# Reading the interface of a minibinder for a GIY-YIG domain protein

The target is a GIY-YIG domain-containing protein from Vibrionaceae.

Target sequence: MLDKTANQCDWFVYLIRTKDAALYCGVTTDVDRRFNEHQENGTKTAKYLRGKQPLILAWYKRVGDKRLAMRLEYRIKRLKKTQKERLCCDEKYWLVFLSTTD

Starting design, an 80-residue minibinder: QELEINEEELIELMRDLSEEFGVDFEFLFGFYEFMKKNGISASQIAQTFLNHVEFKVRNQPSKFRRFLRRLLRRLRRRRQ

Folding the sequences together gives this model.
Amino acid sequence: MLDKTANQCDWFVYLIRTKDAALYCGVTTDVDRRFNEHQENGTKTAKYLRGKQPLILAWYKRVGDKRLAMRLEYRIKRLKKTQKERLCCDEKYWLVFLSTTD
Amino acid sequence: QELEINEEELIELMRDLSEEFGVDFEFLFGFYEFMKKNGISASQIAQTFLNHVEFKVRNQPSKFRRFLRRLLRRLRRRRQ
């Protein structure tokens, strides 16, 4: 596959809840595909998520830009668990978090 | 503002999500049990389920939005 992306890949940041109630952060251009890859517990499943199925998609946001998505992933991974939980249920918290990430 | 919901209302929500959107009740119940044991509040569990179902039925956004509106209206009445 030489040039797959061309032009219109919005990026998403997401949180997946594991069966141990942990929250895993990732980024993707296709949330459905990536979540299914994680759920299958195979070679495409992130190392952290292996053996922690069943998984549930707890939260996701369209962010558009790849660089922004990667920065958001970096920052979100370093949040305390209570802050990750807040992202999942507090839209205002998310909007402030997003506005302070560049 | 975050969703305010108690345990009884959460169980009702799980049943409603299963009936309205065809989500497997046993899947929801398994996660409910696990999250509850790990100290996740009923409100946070409800939000997790709502986010998940919204994603799964994203091709029917008007139906989900109407469901959510009915849910929020019902919860407000009970807080009177």

The site centers on target strand residues Ile56 through Tyr60. On one side lie Arg17 through Ala21, Pro54 and Leu55; helices contribute Val31, Asp32, Phe35, Lys81, Glu85, Cys88 and Cys89. The starting binder meets this surface with its second and third helices. Its Phe27, Phe31, Thr48, Phe49 and His52 gather around target Ile56.

Each candidate is made from, and compared with, the best design so far, called the baseline. All structures and outcomes here are computed predictions, plausible but untested by experiment.

## Candidate 1: E7D

E7D reduces predicted binding. Binder Glu7, in the first helix, has no stable contact with the target, yet with Asp the model cannot place the binder confidently. Contacts do not explain this, though aspartate's weaker preference for helices may contribute.

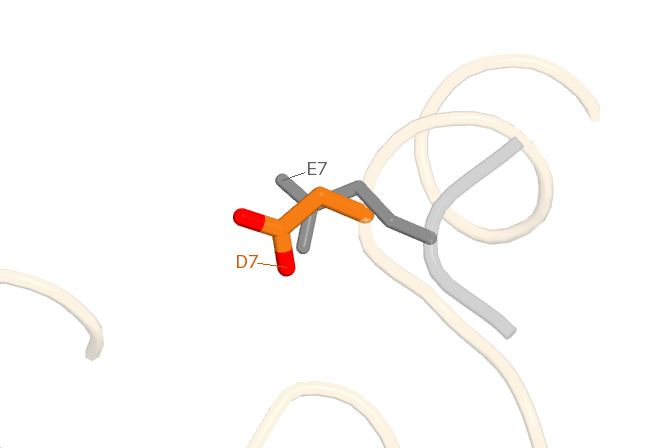
E7D, with no target residue near enough to draw; close-ups show old side chains in gray, new ones in orange and target residues in blue. Each close-up shows one of several predicted models, with close polar atoms joined by dashes; a bond that most other predictions lack is treated as absent in the text.

## Candidate 2: I40E

With I40E, predicted affinity falls. Ile40 sits in a binder loop and grazes target Arg17, Ala21 and Glu85; the Glu version has no reliable docked position. A carboxylate might pair with Arg17, but it would also lie near Glu85, and repulsion is one possible cost. The starting design remains the baseline.

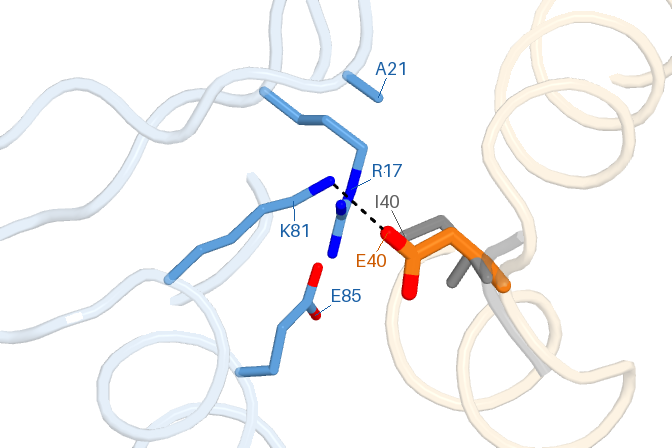
I40E beside target Arg17, Ala21, Lys81 and Glu85.

## Candidate 3: F27K, F34A, N38E

Together, F27K, F34A and N38E make a better predicted binder. All lie in the second helix. Position 27 moves from target Ile56 to Pro54, and the small Ala34 rests against Asp20 where Phe34 lay on Lys19. Asn38 packed against Ala21, whereas Glu38 forms a salt bridge with target Lys81.

Elsewhere, binder Met35 gains contact with Ala21, Ile40 with Glu85, and Arg58 with Asp32. Removing bulky rings may let the helix settle differently, but no single substitution can be credited. This candidate becomes the baseline.

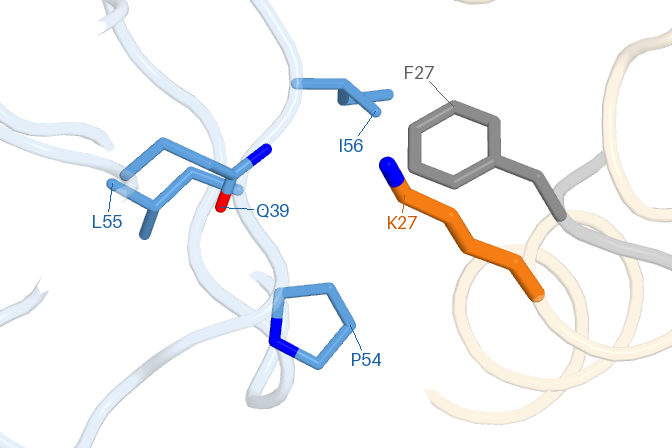
F27K with target Gln39, Pro54, Leu55 and Ile56.

## Candidate 4: Q44V

Q44V leaves predicted binding essentially unchanged. Gln44, in the binder's third helix, only brushes target Glu85 and Cys89, while Val44 packs against Glu85. A nonpolar group beside a charged residue may offer little, and the substitution is not kept.

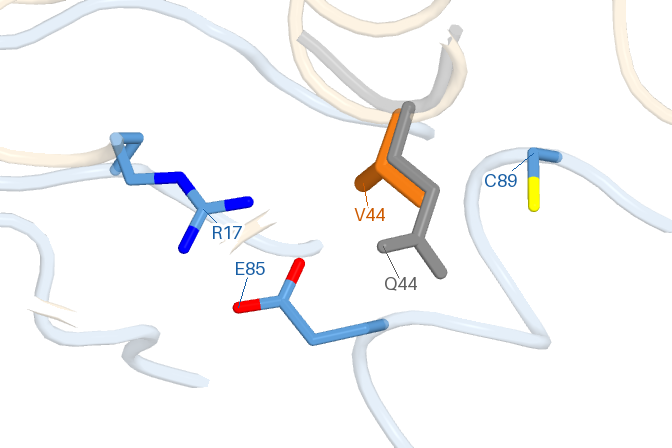
Q44V near target Arg17, Glu85 and Cys89.

## Candidate 5: K27Q, A34V, H52N

The combination K27Q, A34V and H52N is predicted to destabilize the complex. Gln27 keeps only a faint touch on target Pro54, and Val34 contacts Ala21 instead of Asp20. Asn52 preserves the histidine's hydrogen bond to the Leu57 backbone and its packing on Ile56, but no longer reaches target Phe35.

Binder Phe31 also loses Thr18 and Lys19, and Met35 loses Ala21. The cost plausibly comes from this looser packing, although it cannot be assigned to one substitution.

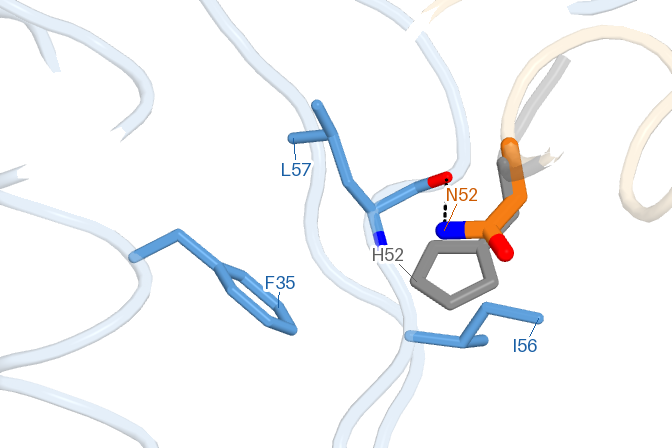
H52N with target Phe35, Ile56 and Leu57.

## Candidate 6: K27L, F31L, H52I

Predicted affinity falls sharply with K27L, F31L and H52I, and no dependable complex emerges. In the baseline, binder Lys27 rests on Pro54, while Phe31 spans Arg17 through Lys19 and Pro54 through Ile56. His52 packs against Phe35 and Ile56 and hydrogen-bonds to the Leu57 backbone.

Aliphatic replacements remove both rings and any side-chain hydrogen bonding at position 52. Which change matters most is unresolved.

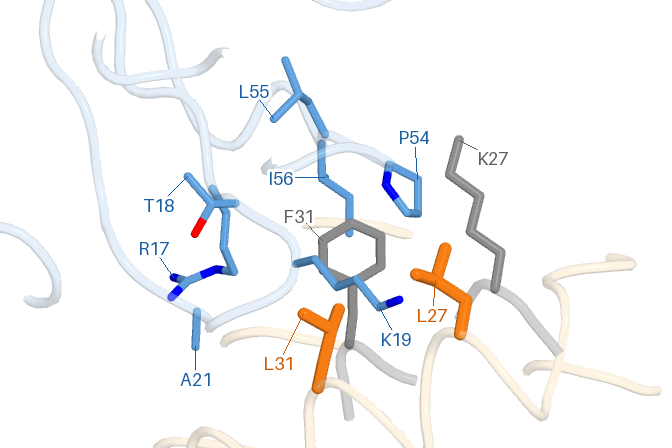
F31L and K27L beside target Arg17, Lys19, Pro54 and Ile56.

## Candidate 7: F55V

F55V alone gives a much poorer predicted binder. Phe55, in the binder's third helix, lies against target Val31, Asp32, Leu57 and Tyr60, a mostly hydrophobic patch. With Val, the model finds no convincing binding position. Valine is probably too short to fill this space, and its branching also suits a helix less well.

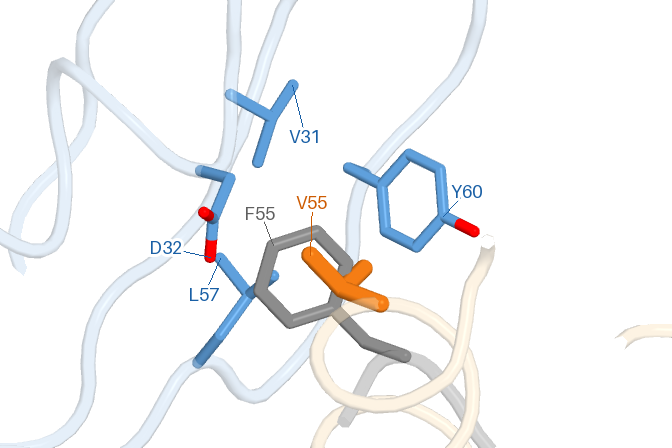
F55V with target Val31, Asp32, Leu57 and Tyr60.

## Candidate 8: F25Y

F25Y improves predicted binding. Neither Phe nor Tyr at this position in the binder's second helix touches the target consistently, so direct contacts offer no explanation. The added hydroxyl may suit a partly exposed spot on the binder. Tyr25 joins the baseline.

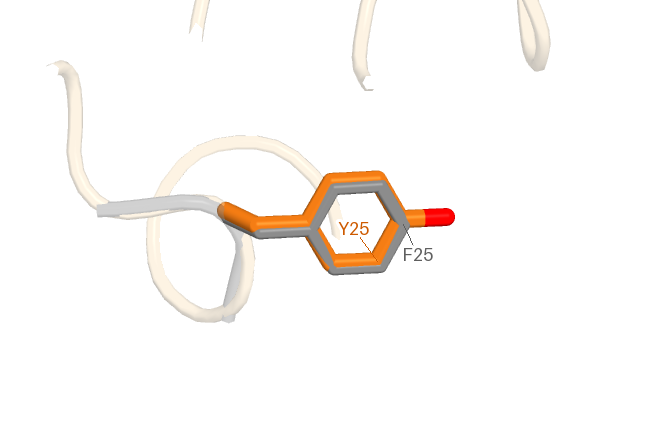
F25Y, with no target residue close enough to appear.

## Candidate 9: F31L, E38W, R58Q

F31L, E38W and R58Q are predicted to destabilize the complex substantially. Leu31 retains target Arg17 and Ile56 and adds Ala21, but gives up Thr18, Lys19, Pro54 and Leu55. Glu38, which in this baseline only skims Asp20, Ala21 and Lys81, becomes a Trp packed against Lys81.

In a binder loop, Arg58 had a salt bridge to target Asp32; neutral Gln58 merely grazes Asp32 and Tyr60. Binder Phe55 gains contact with Phe35, but the combined losses appear to outweigh the gains.

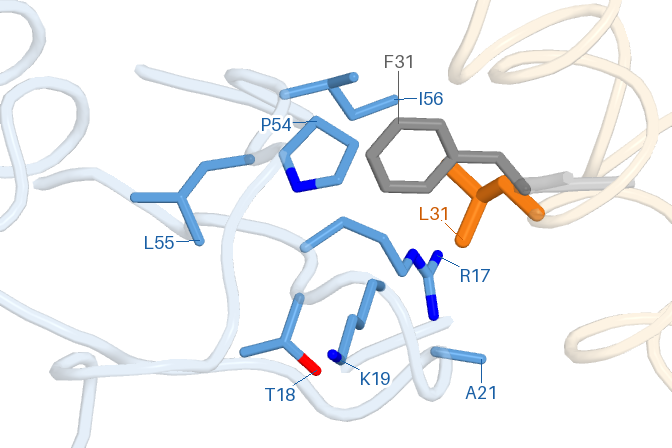
F31L among target Arg17, Lys19, Ala21, Pro54 and Ile56.

## Candidate 10: N51T

Predicted binding is reduced by N51T. From the third helix, binder Asn51 hydrogen-bonds to the backbones of target Ala58 and Cys88. Thr51 packs against Ala58 and Tyr60 but makes neither bond, probably because its short side chain lacks the amide's reach and geometry.

Binder Gln44 gains contact with Cys89, while Phe31 loses Thr18 and Lys19. The new packing seems a poor exchange for backbone hydrogen bonds, and Asn51 stays.

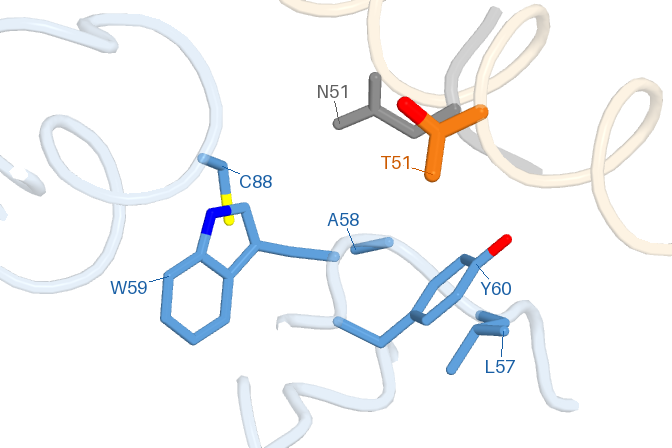
N51T with target Leu57, Ala58, Tyr60 and Cys88.

## Candidate 11: I11E

With I11E, predicted affinity rises markedly. Position 11, in the binder's first helix, has no lasting target contact before or after. The only gain is between binder Gln1 and target Asp90, which hardly explains so large a change. Glutamate may favor the binder's own fold or suit an exposed position better than isoleucine. This candidate is the new baseline.

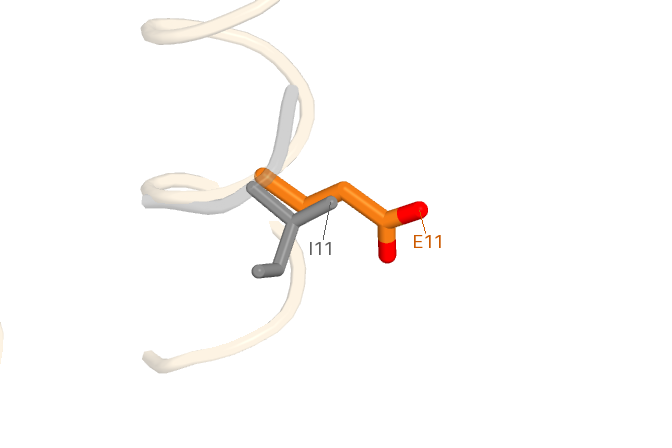
I11E, with no target residue within drawing distance.

## Candidate 12: F31L

On its own, F31L leaves predicted binding about the same. Leu31 keeps target Lys19 and Ile56 but releases Arg17, Thr18, Pro54 and Leu55, and binder Gln1 leaves Asp90.

A smaller hydrophobic side chain apparently suffices here. The declines in candidates 6 and 9 therefore cannot simply be blamed on Leu31, although those used earlier baselines. Phe31 is retained.

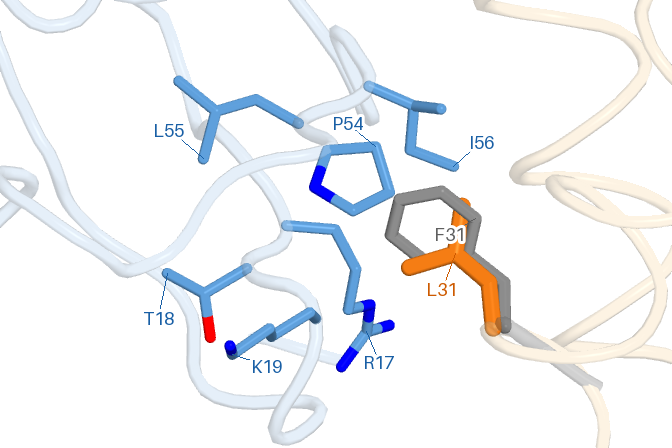
F31L with target Arg17, Lys19, Pro54 and Ile56.

## Candidate 13: M35Q, I40L, Q44R

M35Q, I40L and Q44R yield a far poorer predicted binder. Met35 packed against target Arg17; Gln35 keeps that contact, adds Ala21 and hydrogen-bonds to the Thr18 and Lys19 backbones. Position 40 switches from Glu85 to Arg17, and Arg44 packs on the Glu85 that Gln44 only brushed.

Binder Glu38 gains Asp20 and His52 gains Leu57, but Phe31 loses Thr18 and Lys19, and Ala34 loses Asp20. The new hydrogen bonds may come at the expense of the second helix's fit, though the contacts leave the size of the decline unexplained.

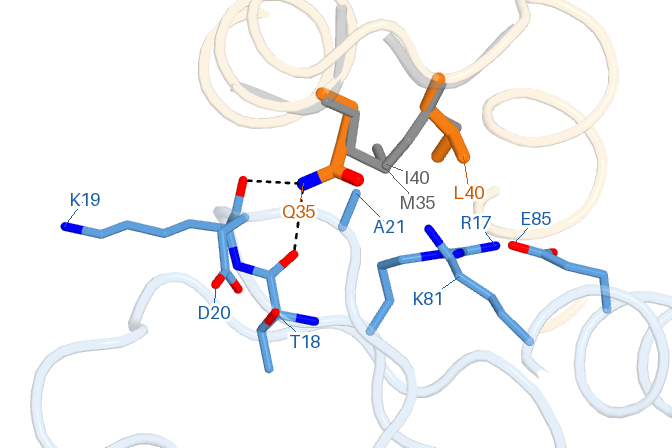
M35Q and I40L, with the old binder laid onto the new pose, near target Arg17, Thr18, Lys19, Ala21 and Glu85.

## Candidate 14: F31Q, A34L, I40L

F31Q, A34L and I40L greatly reduce predicted binding, and the binder's placement becomes uncertain. Polar Gln replaces the ring beside target Ile56, Leu adds bulk where Ala34 met Asp20, and the loop residue that lay on Glu85 changes shape.

Lost hydrophobic packing and crowding are both plausible causes. I40L also appears in candidate 13, but is not isolated in either.

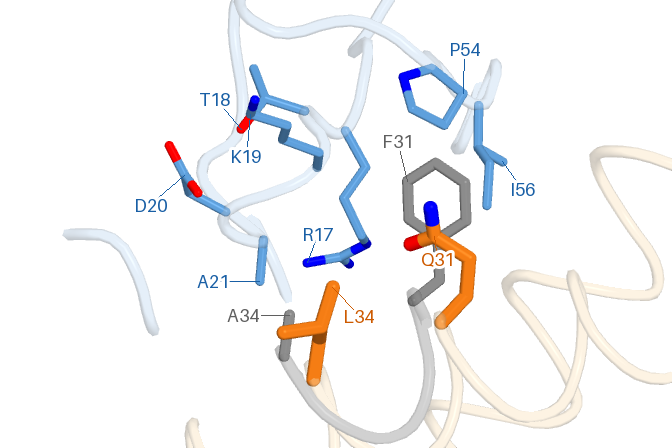
F31Q and A34L near target Arg17, Lys19, Asp20 and Ile56.

## Candidate 15: R58Y

Predicted affinity holds roughly steady with R58Y. Binder Arg58 packs against target Asp32 and forms a salt bridge with it, while Tyr58 makes only glancing contact. This ion pair seems dispensable, perhaps because water competes for charges at the interface edge. The baseline keeps Arg58.

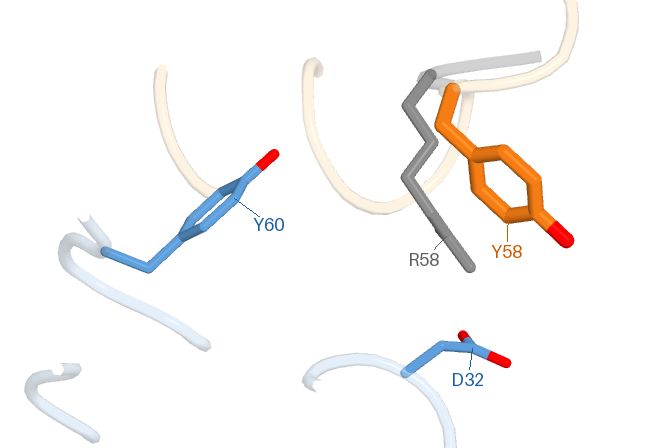
R58Y beside target Asp32 and Tyr60.

## Candidate 16: F31I, E38I, F55L

F31I, E38I and F55L are predicted to destabilize the complex severely. Ile31 holds only target Ile56, and Ile38 packs against Ala21, which Glu38 just grazed. Leu55 in the binder keeps target Leu57 but loses Val31, Asp32, Phe35 and Tyr60. Binder Gln1 and Gln47 also lose Asp90 and Cys89, respectively.

Shrinking both aromatic side chains probably leaves too little packing. This agrees with candidate 7, although F55L is not tested alone.

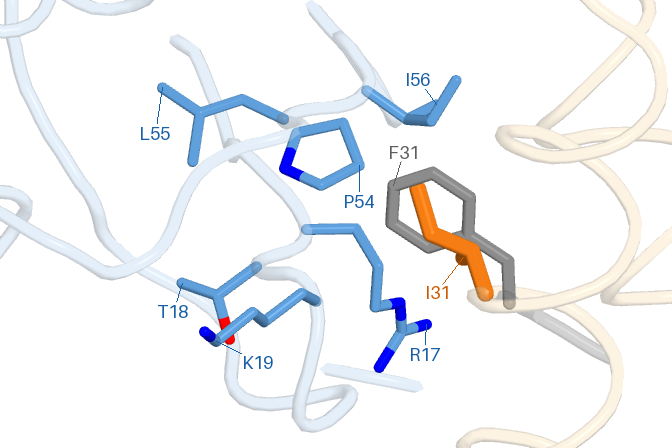
F31I with target Arg17, Lys19, Pro54 and Ile56.

## The final design

The best design is candidate 11, carrying I11E, F25Y, F27K, F34A and N38E. It is a far better predicted binder than the start, and its interface is modelled with confidence.

Final sequence: QELEINEEELEELMRDLSEEFGVDYEKLFGFYEAMKKEGISASQIAQTFLNHVEFKVRNQPSKFRRFLRRLLRRLRRRRQ

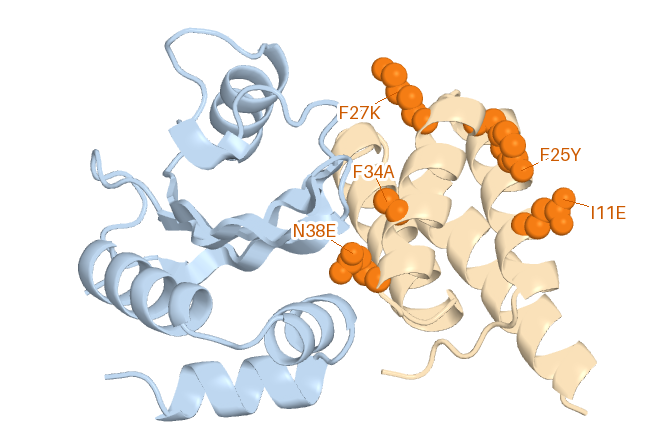
The final complex, with the target in pale blue, the binder in pale orange and side chains that differ from the start as orange spheres.

## What this target wants from a binder

The predictions favor a large aromatic residue at binder position 55, covering target Val31, Phe35, Leu57 and Tyr60, and Asn at 51, bonding to the Ala58 and Cys88 backbones. Around target Ile56, they favor hydrophobic packing from position 31, where Phe or Leu serves. Binder Thr48, Phe49 and His52 complete that cluster, with His52 also bonding to the Leu57 backbone, though none is tested alone.

At the edges, Lys27, Ala34 and Glu38 are favored as a set, while Val44 and Tyr58 are each tolerated. Away from the interface, the predictions prefer Glu11 and Tyr25. They argue against shrinking Phe55, replacing Asn51 with Thr, placing Glu at 40 near target Glu85, or shortening Glu7 to Asp. They also caution against judging a design by its new contacts alone, since added packing or hydrogen bonds can accompany weaker predicted binding.